Client: How does an antibody grip a surface that mixes acidic side chains, costly to bury without a partner, with nonpolar ones? The target is a bacterial macro domain-containing protein: MHIEKLEPGEVFVFGANATGAHGAGAARTAYEKFGAVWGQGNGLQGQSYGIDTMSGREVMAREVDVFLDFARQHPELTFLVTPIGCGIAGYTPAEVAPLFGDVPENVVLPEQFTEVLGD

My starting Fv is: VH: QVQLVQSGGGVVQPRRSLRLSCAASGFTFSKYRMHWVRQAPGKGLEWVAVIKRKPNVKYYADSVKGRFTVSRDNSKNTLYLQMNSLRAEDTSVYYCARANYVYRGGYRLNQYLDTWGQGTLVTVSS VL: QPVLTQPPSASGSPGQRVTISCSGSSSYMGRSYFNWYQQLPGTAPKLLIYSNNKRPSGVPDRFSGSKSGTSASLAISGLQSEDEAVYYCAASKIPSSKNVVFGGGTKLTVL

Predicted complex (target, then binder):
């Protein structure tokens, strides 16, 4: 999955750590290109949204639920979800995709997750 | 050649049932989301139902929810619409259609109906 | 109830340019991609334009689409008698969308 540019109203959803050290992977892309804020771990930042994937599965599951509620409240935005948790955090798509079982229409899942979910 | 060939229409009395079929060829049917769209005489297009690759994931327009069931048999490359408790307002030409997508960076960002069946007339008449 | 509004009719003479508009509600529809379908008399709809402005193979380049904000336009240049049809705009949100929203259709008459 590789996005060079966002359209207006698109939001890049990336895996973050709790401290907002956006130094590698999708977090670095969000920091360099899409307005992520160094020092801010989770939540909306410019045209990006951080989900804490580095503080354990229970935290990640809660962070995904918070994200999905946020997306439901903002139907005017389109959220492009990276394969969060599947890089440095070490989870597989089979472990993460089920957290995205029922998403609002403005949430776009990566192919790694849609393949697991059968769409 | 990508093709959708429909069958199963006809004239039926209210509160009766009818099953429509849509036979697919020329593509890997099991890898595509499929839709039903209908058109009442002299009227516009109305979305009816969608079924995803996983046959148990399906959604309906409110006007047909609880009465219509979309299904697919991927081994037979066939899409179905079971229409129960039919009403006069269900009178329409019914189309099956294949969904396709525009991708950007591996994301599917636009859905469009790239191939349509020829249509099947259903008339619900008392 | 339609979310997308099209004029019910349009007309033009052979060789002229005709534009058909399609507008929807504000910020919600501003994130949608617009598709256009042509329905010739007695036939099934056919994809004409997808993703606002892209033409599938086999559609002549005299058909073009555009989007501005929450509205879309289909333009037909060099109008021909065989263009006489009903034209539907449709909005499709991201691929996880459950439904497709159609406009009411525009009947194009060629003089």
């Amino acid at each position: 999955m590789h996005i060079e540019k966002l359209e207006p109203g698109e939001v890049f959803v990336f895996g973050a750590n709790a401290t907002g050290a956006h130094g590698a992977g999708a977090a670095r892309t969000a920091y360099e290109k899409f307005g992520a804020v160094w020092g801010q771990g989770n939540g909306l930042q410019g045209q990006s949204y951080g989900i804490d994937t580095m503080s354990g599965r229970e935290v990640m599951a809660r962070e995904v639920d918070v994200f999905l509620d946020f997306a439901r409240q903002h139907p005017e935005l389109t959220f492009l979800v990276t394969p969060i948790g599947c890089g440095i955090a070490g989870y597989t798509p089979a472990e993460v995709a089920p957290l995205f079982g029922d998403v609002p229409e403005n949430v776009v899942l990566p192919e790694q997750f849609t393949e697991v979910l059968g769409d | 050649q990508v093709q959708l060939v429909q069958s199963g229409g006809g004239v039926v009395q209210p509160r009766r049932s009818l099953r429509l079929s849509c036979a697919a060829s020329g593509f890997t049917f099991s890898k595509y989301r499929m839709h039903w769209v209908r058109q009442a005489p002299g009227k516009g297009l109305e979305w009816v139902a969608v079924i995803k690759r996983k046959p148990n994931v399906k959604y309906y327009a409110d006007s047909v929810k609880g009465r219509f069931t979309v299904s697919r048999d991927n081994s037979k490359n066939t899409l179905y619409l079971q229409m129960n408790s039919l009403r006069a307002e269900d009178t329409s030409v019914y189309y099956c259609a294949r969904a396709n997508y525009v991708y950007r960076g591996g994301y599917r960002l636009n859905q469009y109906l790239d191939t349509w069946g020829q249509g099947t007339l259903v008339t619900v008449s008392s | 109830q339609p979310v997308l509004t099209q004029p019910p009719s349009a007309s033009g003479s052979p060789g002229q340019r005709v534009t058909i508009s399609c507008s929807g509600s504000s910020s919600y529809m501003g994130r949608s991609y617009f598709n256009w379908y042509q329905q010739l008399p007695g036939t099934a709809p056919k994809l004409l334009i997808y993703s606002n402005n892209k033409r599938p193979s086999g559609v002549p380049d005299r058909f073009s689409g555009s989007k501005s904000g929450t509205s879309a336009s289909l333009a037909i240049s060099g109008l021909q008698s065989e263009d006489e049809a009903v034209y539907y705009c449709a909005a499709s949100k991201i691929p996880s969308s459950k439904n497709v929203v159609f406009g009411g259709g525009t009947k194009l008459t060629v003089l």

Consultant: By matching charge and shape together. Every structure and binding effect here is computed, not measured. H: and L: mark the binder's heavy and light chains, target residues have no prefix, and numbering is sequential along each chain.

Client: Take K to R at position H:52, Y to M at H:103 and Y to G at H:107.

Consultant: Predicted affinity decreases sharply, with no reliable pose. H:Y107, in CDR-H3, lies against M1, I3, L80, V81 and V108. Glycine cannot cover that nonpolar patch, the likeliest cause. The start remains the running best.

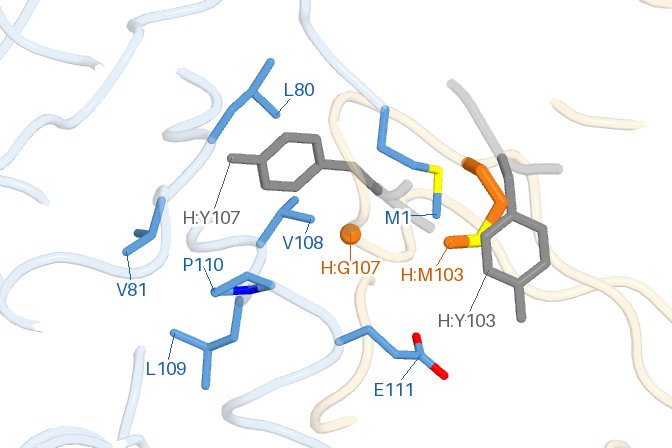
Y to G at H:107 and Y to M at H:103 near L80, V108 and E111, with old side chains gray, new ones orange and target residues blue. Each close-up shows one of several predicted models, with close polar atoms joined by dashes; the text counts only contacts that most of the models share.

Client: What about K to R at H:52, R to L at H:53 and Y to R at L:28?

Consultant: Predicted affinity holds level, so none is kept. H:R52 preserves the salt bridge to D119, H:L53 gives up the one to E115, and L:R28 reaches P75, perhaps compensating.

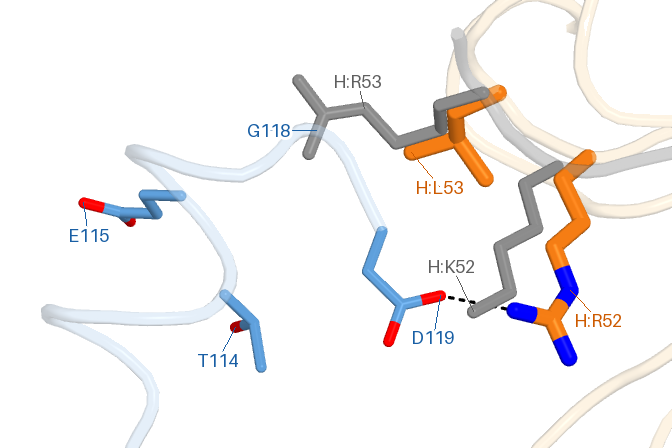
R to L at H:53 and K to R at H:52 near E115 and D119.

Client: R to I at H:53, R to V at H:108 and S to R at L:96?

Consultant: This comes out far behind in the prediction, without a dependable pose. Nonpolar replacements cannot maintain the salt bridges to E115 and D119. Since H:53 tolerates leucine, H:108 is the stronger suspect.

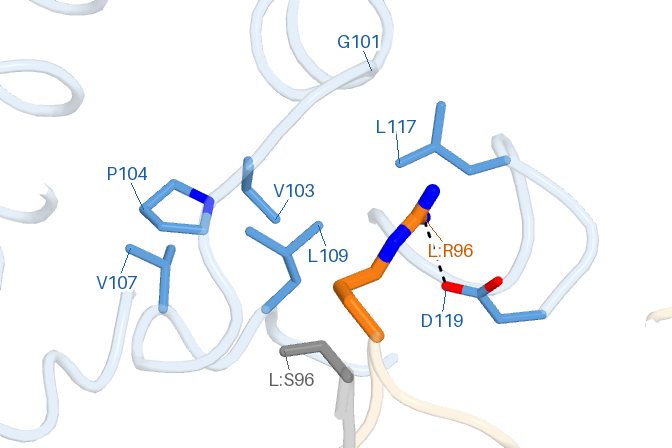
S to R at L:96 near V107 and D119.

Client: Y to S at H:101, G to R at H:105 and R to K at L:31?

Consultant: Predicted affinity decreases steeply, and placement becomes uncertain. H:G105 hydrogen-bonds backbone to backbone with the target's H2, where arginine may not fit, while lysine may miss L:R31's bond to the E76 backbone.

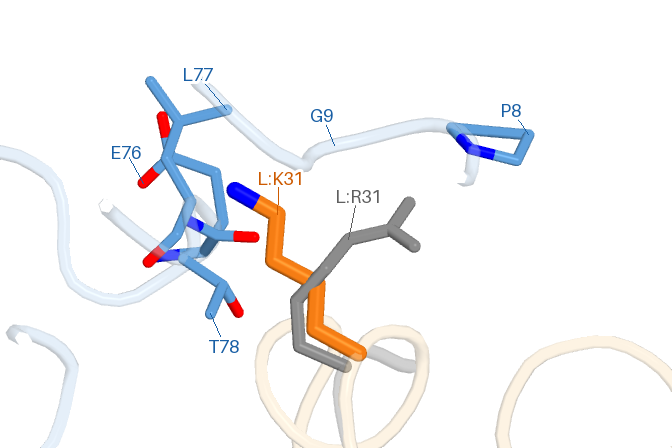
R to K at L:31 near E76 and T78, overlaid on the earlier pose.

Client: Y to P at H:107, S to M at L:27 and R to L at L:31?

Consultant: It finishes far behind in the prediction, with no trustworthy pose. Proline removes the aromatic ring and constrains the loop, and leucine's side chain cannot hydrogen-bond to E76. Either could matter.

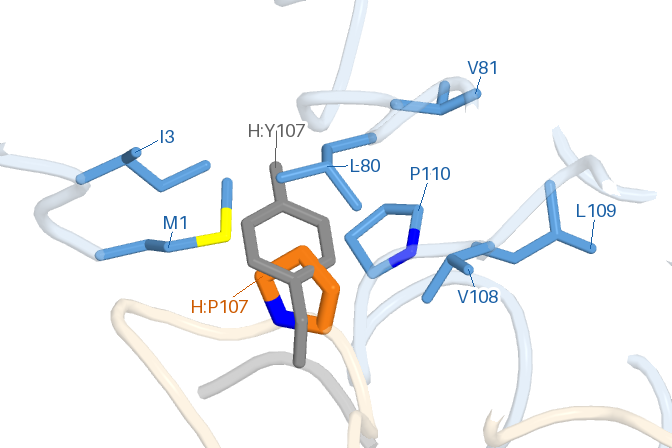
Y to P at H:107 near I3, L80 and V108.

Client: R to I at H:104, G to A at H:105 and N to R at L:99?

Consultant: Predicted affinity is essentially unchanged, so the start stands. H:104 loses its E10 salt bridge, and H:A105 trades the backbone bond for contact with I3. H:R108 gains a bridge to E115, possibly offsetting this. L:99 stays off the target.

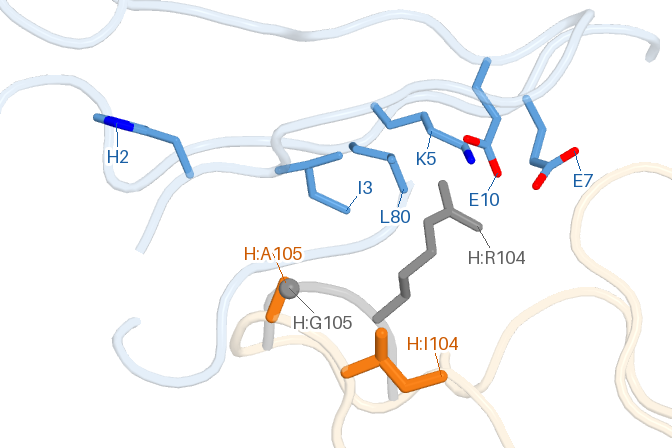
G to A at H:105 and R to I at H:104 near I3 and E10.

Client: R to K at H:33, K to M at H:54 and S to R at L:96?

Consultant: Predicted affinity decreases. L:R96 pairs with D119, but H:33 and H:R108 both lose their bridges to it, and H:54 loses its backbone bond to G118. The new pairing apparently cannot repay that.

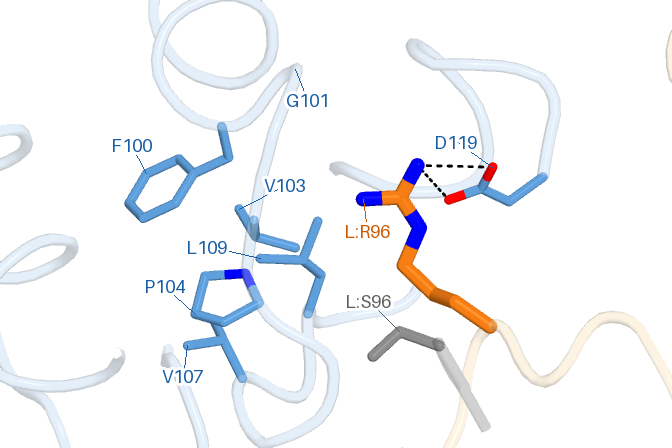
S to R at L:96 near V107 and D119.

Client: K to L at H:52, Y to F at H:107 and S to N at L:96?

Consultant: This step comes out ahead in the prediction and becomes the running best. H:F107 still covers the nonpolar patch, without tyrosine's hydrogen bond to V81. H:L52 rests against D119 with no salt bridge. L:N96 contacts E105 and hydrogen-bonds to the V107 backbone, where serine only grazes E105. That bond may help, but no mutation is isolated.

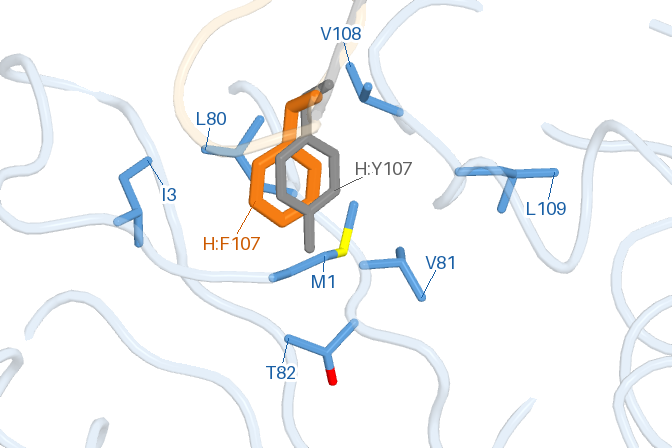
Y to F at H:107 near I3, L80, V81 and V108.

Client: From there, F to K at H:107, L to T at H:109 and I to D at L:94?

Consultant: Predicted affinity decreases heavily, and no clear pose emerges. Lysine brings charge to the nonpolar patch, threonine offers V108 less to lean on, and aspartate risks repelling E105.

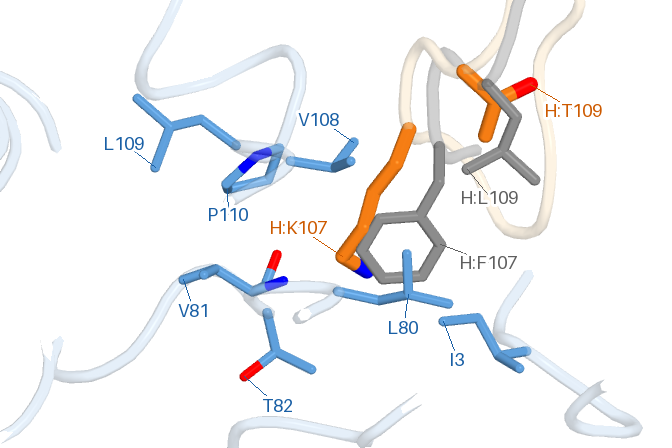
F to K at H:107 and L to T at H:109 near L80 and V108.

Client: R to H at H:104 and L to I at H:109?

Consultant: The pair comes out behind in the prediction. H:104 lets go of E10 and the K5 backbone, and H:109 of V108. Because losing arginine at H:104 is tolerated in an earlier combination, leucine's shape may matter here.

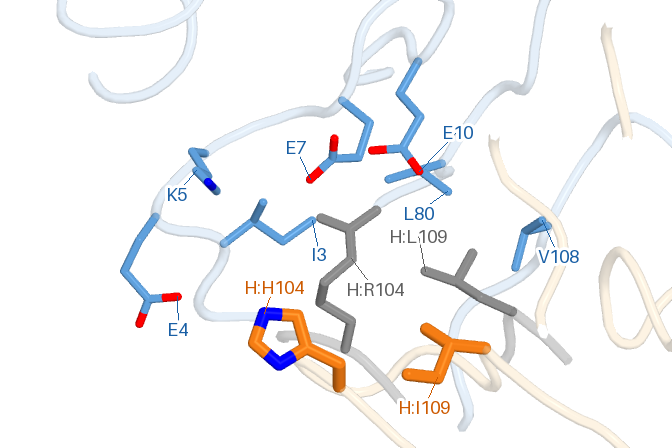
R to H at H:104 and L to I at H:109 near K5, E10 and V108.

Client: Y to L at H:101 and Y to R at H:103?

Consultant: Predicted affinity decreases. H:R103 gains a salt bridge to E111, but H:101 no longer brushes D119, and the light chain releases P75 and E76. Those losses seem to outweigh the bridge.

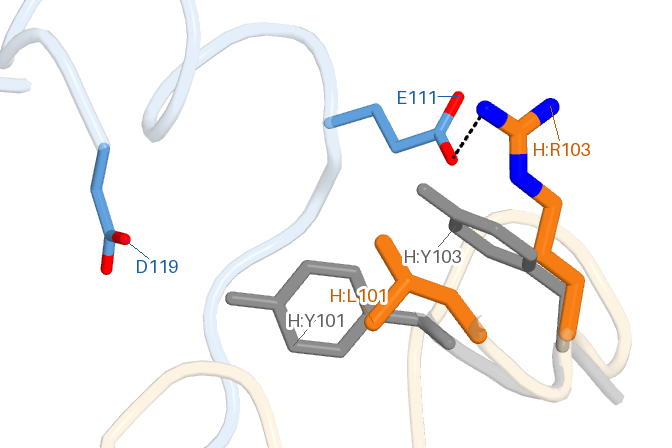
Y to R at H:103 and Y to L at H:101 near E111 and D119.

Client: L back to K at H:52, R to D at H:108 and R to L at L:31?

Consultant: That lands far behind in the prediction, with placement unresolved. Aspartate at H:108 probably repels arginine's former partner, D119, and leucine forfeits the hydrogen bonds to E76 and T78.

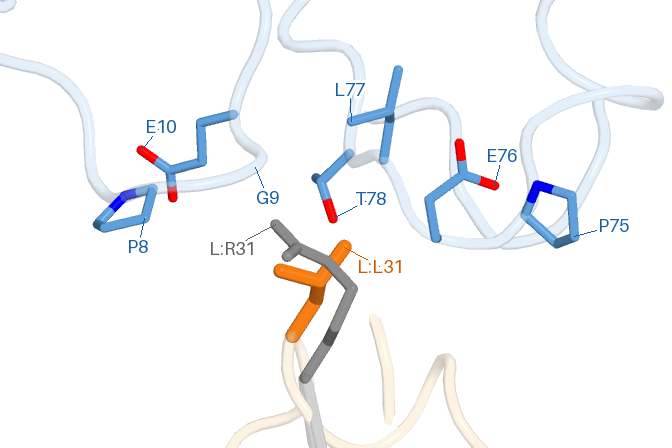
R to L at L:31 near E76 and T78.

Client: Y to K at H:101 and G to F at H:105?

Consultant: Predicted affinity decreases greatly. H:K101 only skims D119, like the tyrosine, while H:F105 adds contact with the target's H2 and I3. The contacts don't explain the drop, though the ring may strain the loop.

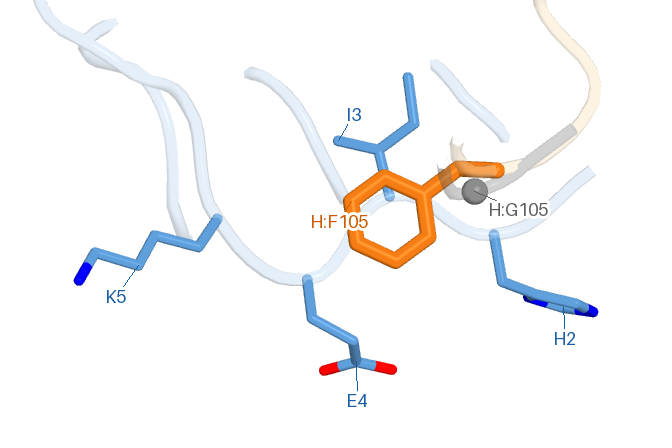
G to F at H:105 near the target's H2 and I3.

Client: R to N at H:33 and F to V at H:107?

Consultant: These come out far behind in the prediction, lacking a credible pose. Asparagine cannot form a salt bridge with D119, and valine, though nonpolar, is probably too small to span the patch.

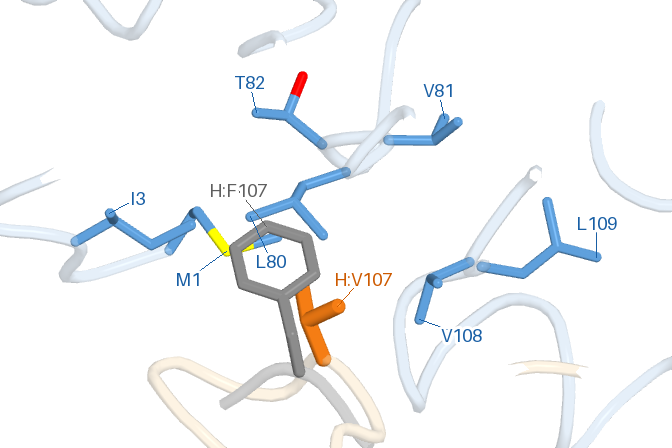
F to V at H:107 near I3, L80 and V108.

Client: Y to N at L:28 and I to A at L:94?

Consultant: Predicted affinity increases, making this the running best. L:28 leaves P75 and just brushes E76, while L:A94 keeps E105 but drops N106. Lost contacts don't explain a gain, though smaller side chains may let the light chain settle closer.

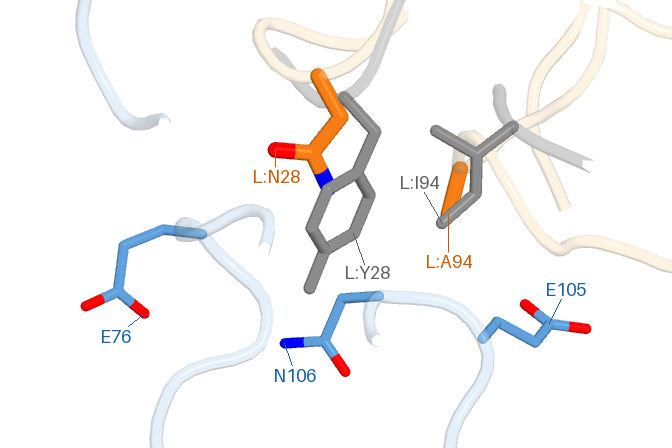
I to A at L:94 and Y to N at L:28 near E76, E105 and N106, with the old binder overlaid on the new pose.

Client: Which design is best overall?

Consultant: That one, far ahead of the start in the prediction, with a confidently modelled interface. It carries H:L52, H:F107, L:N28, L:A94 and L:N96: VH: QVQLVQSGGGVVQPRRSLRLSCAASGFTFSKYRMHWVRQAPGKGLEWVAVILRKPNVKYYADSVKGRFTVSRDNSKNTLYLQMNSLRAEDTSVYYCARANYVYRGGFRLNQYLDTWGQGTLVTVSS VL: QPVLTQPPSASGSPGQRVTISCSGSSSNMGRSYFNWYQQLPGTAPKLLIYSNNKRPSGVPDRFSGSKSGTSASLAISGLQSEDEAVYYCAASKAPNSKNVVFGGGTKLTVL

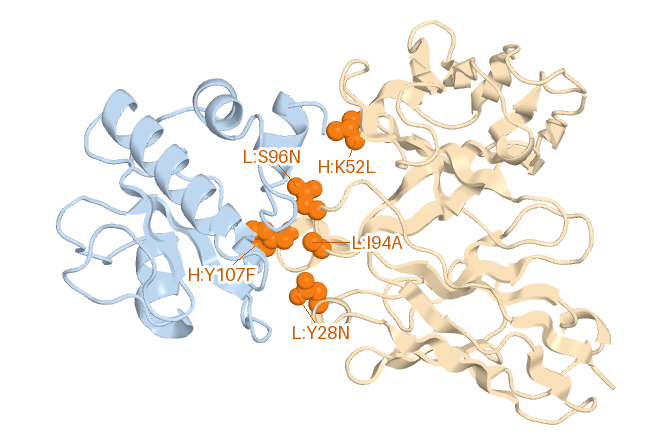
The final complex, target pale blue and binder pale orange, with changed side chains as orange spheres.

Client: So what does this target want?

Consultant: The predictions favor an aromatic ring at H:107 over the patch around L80 and V108, with leucine at H:109. They favor arginines at H:33 and H:108 for D119, and at L:31 for the E76 backbone. Around E105, the best design offers lysine at L:93, alanine at L:94 and hydrogen-bonding asparagine at L:96, while H:52 needs no charge. Mutations come in groups, so each preference is inferred. The predictions argue against small or charged residues at H:107, bulk at H:105, acids facing D119 or E105, and adding salt bridges at the expense of existing contacts.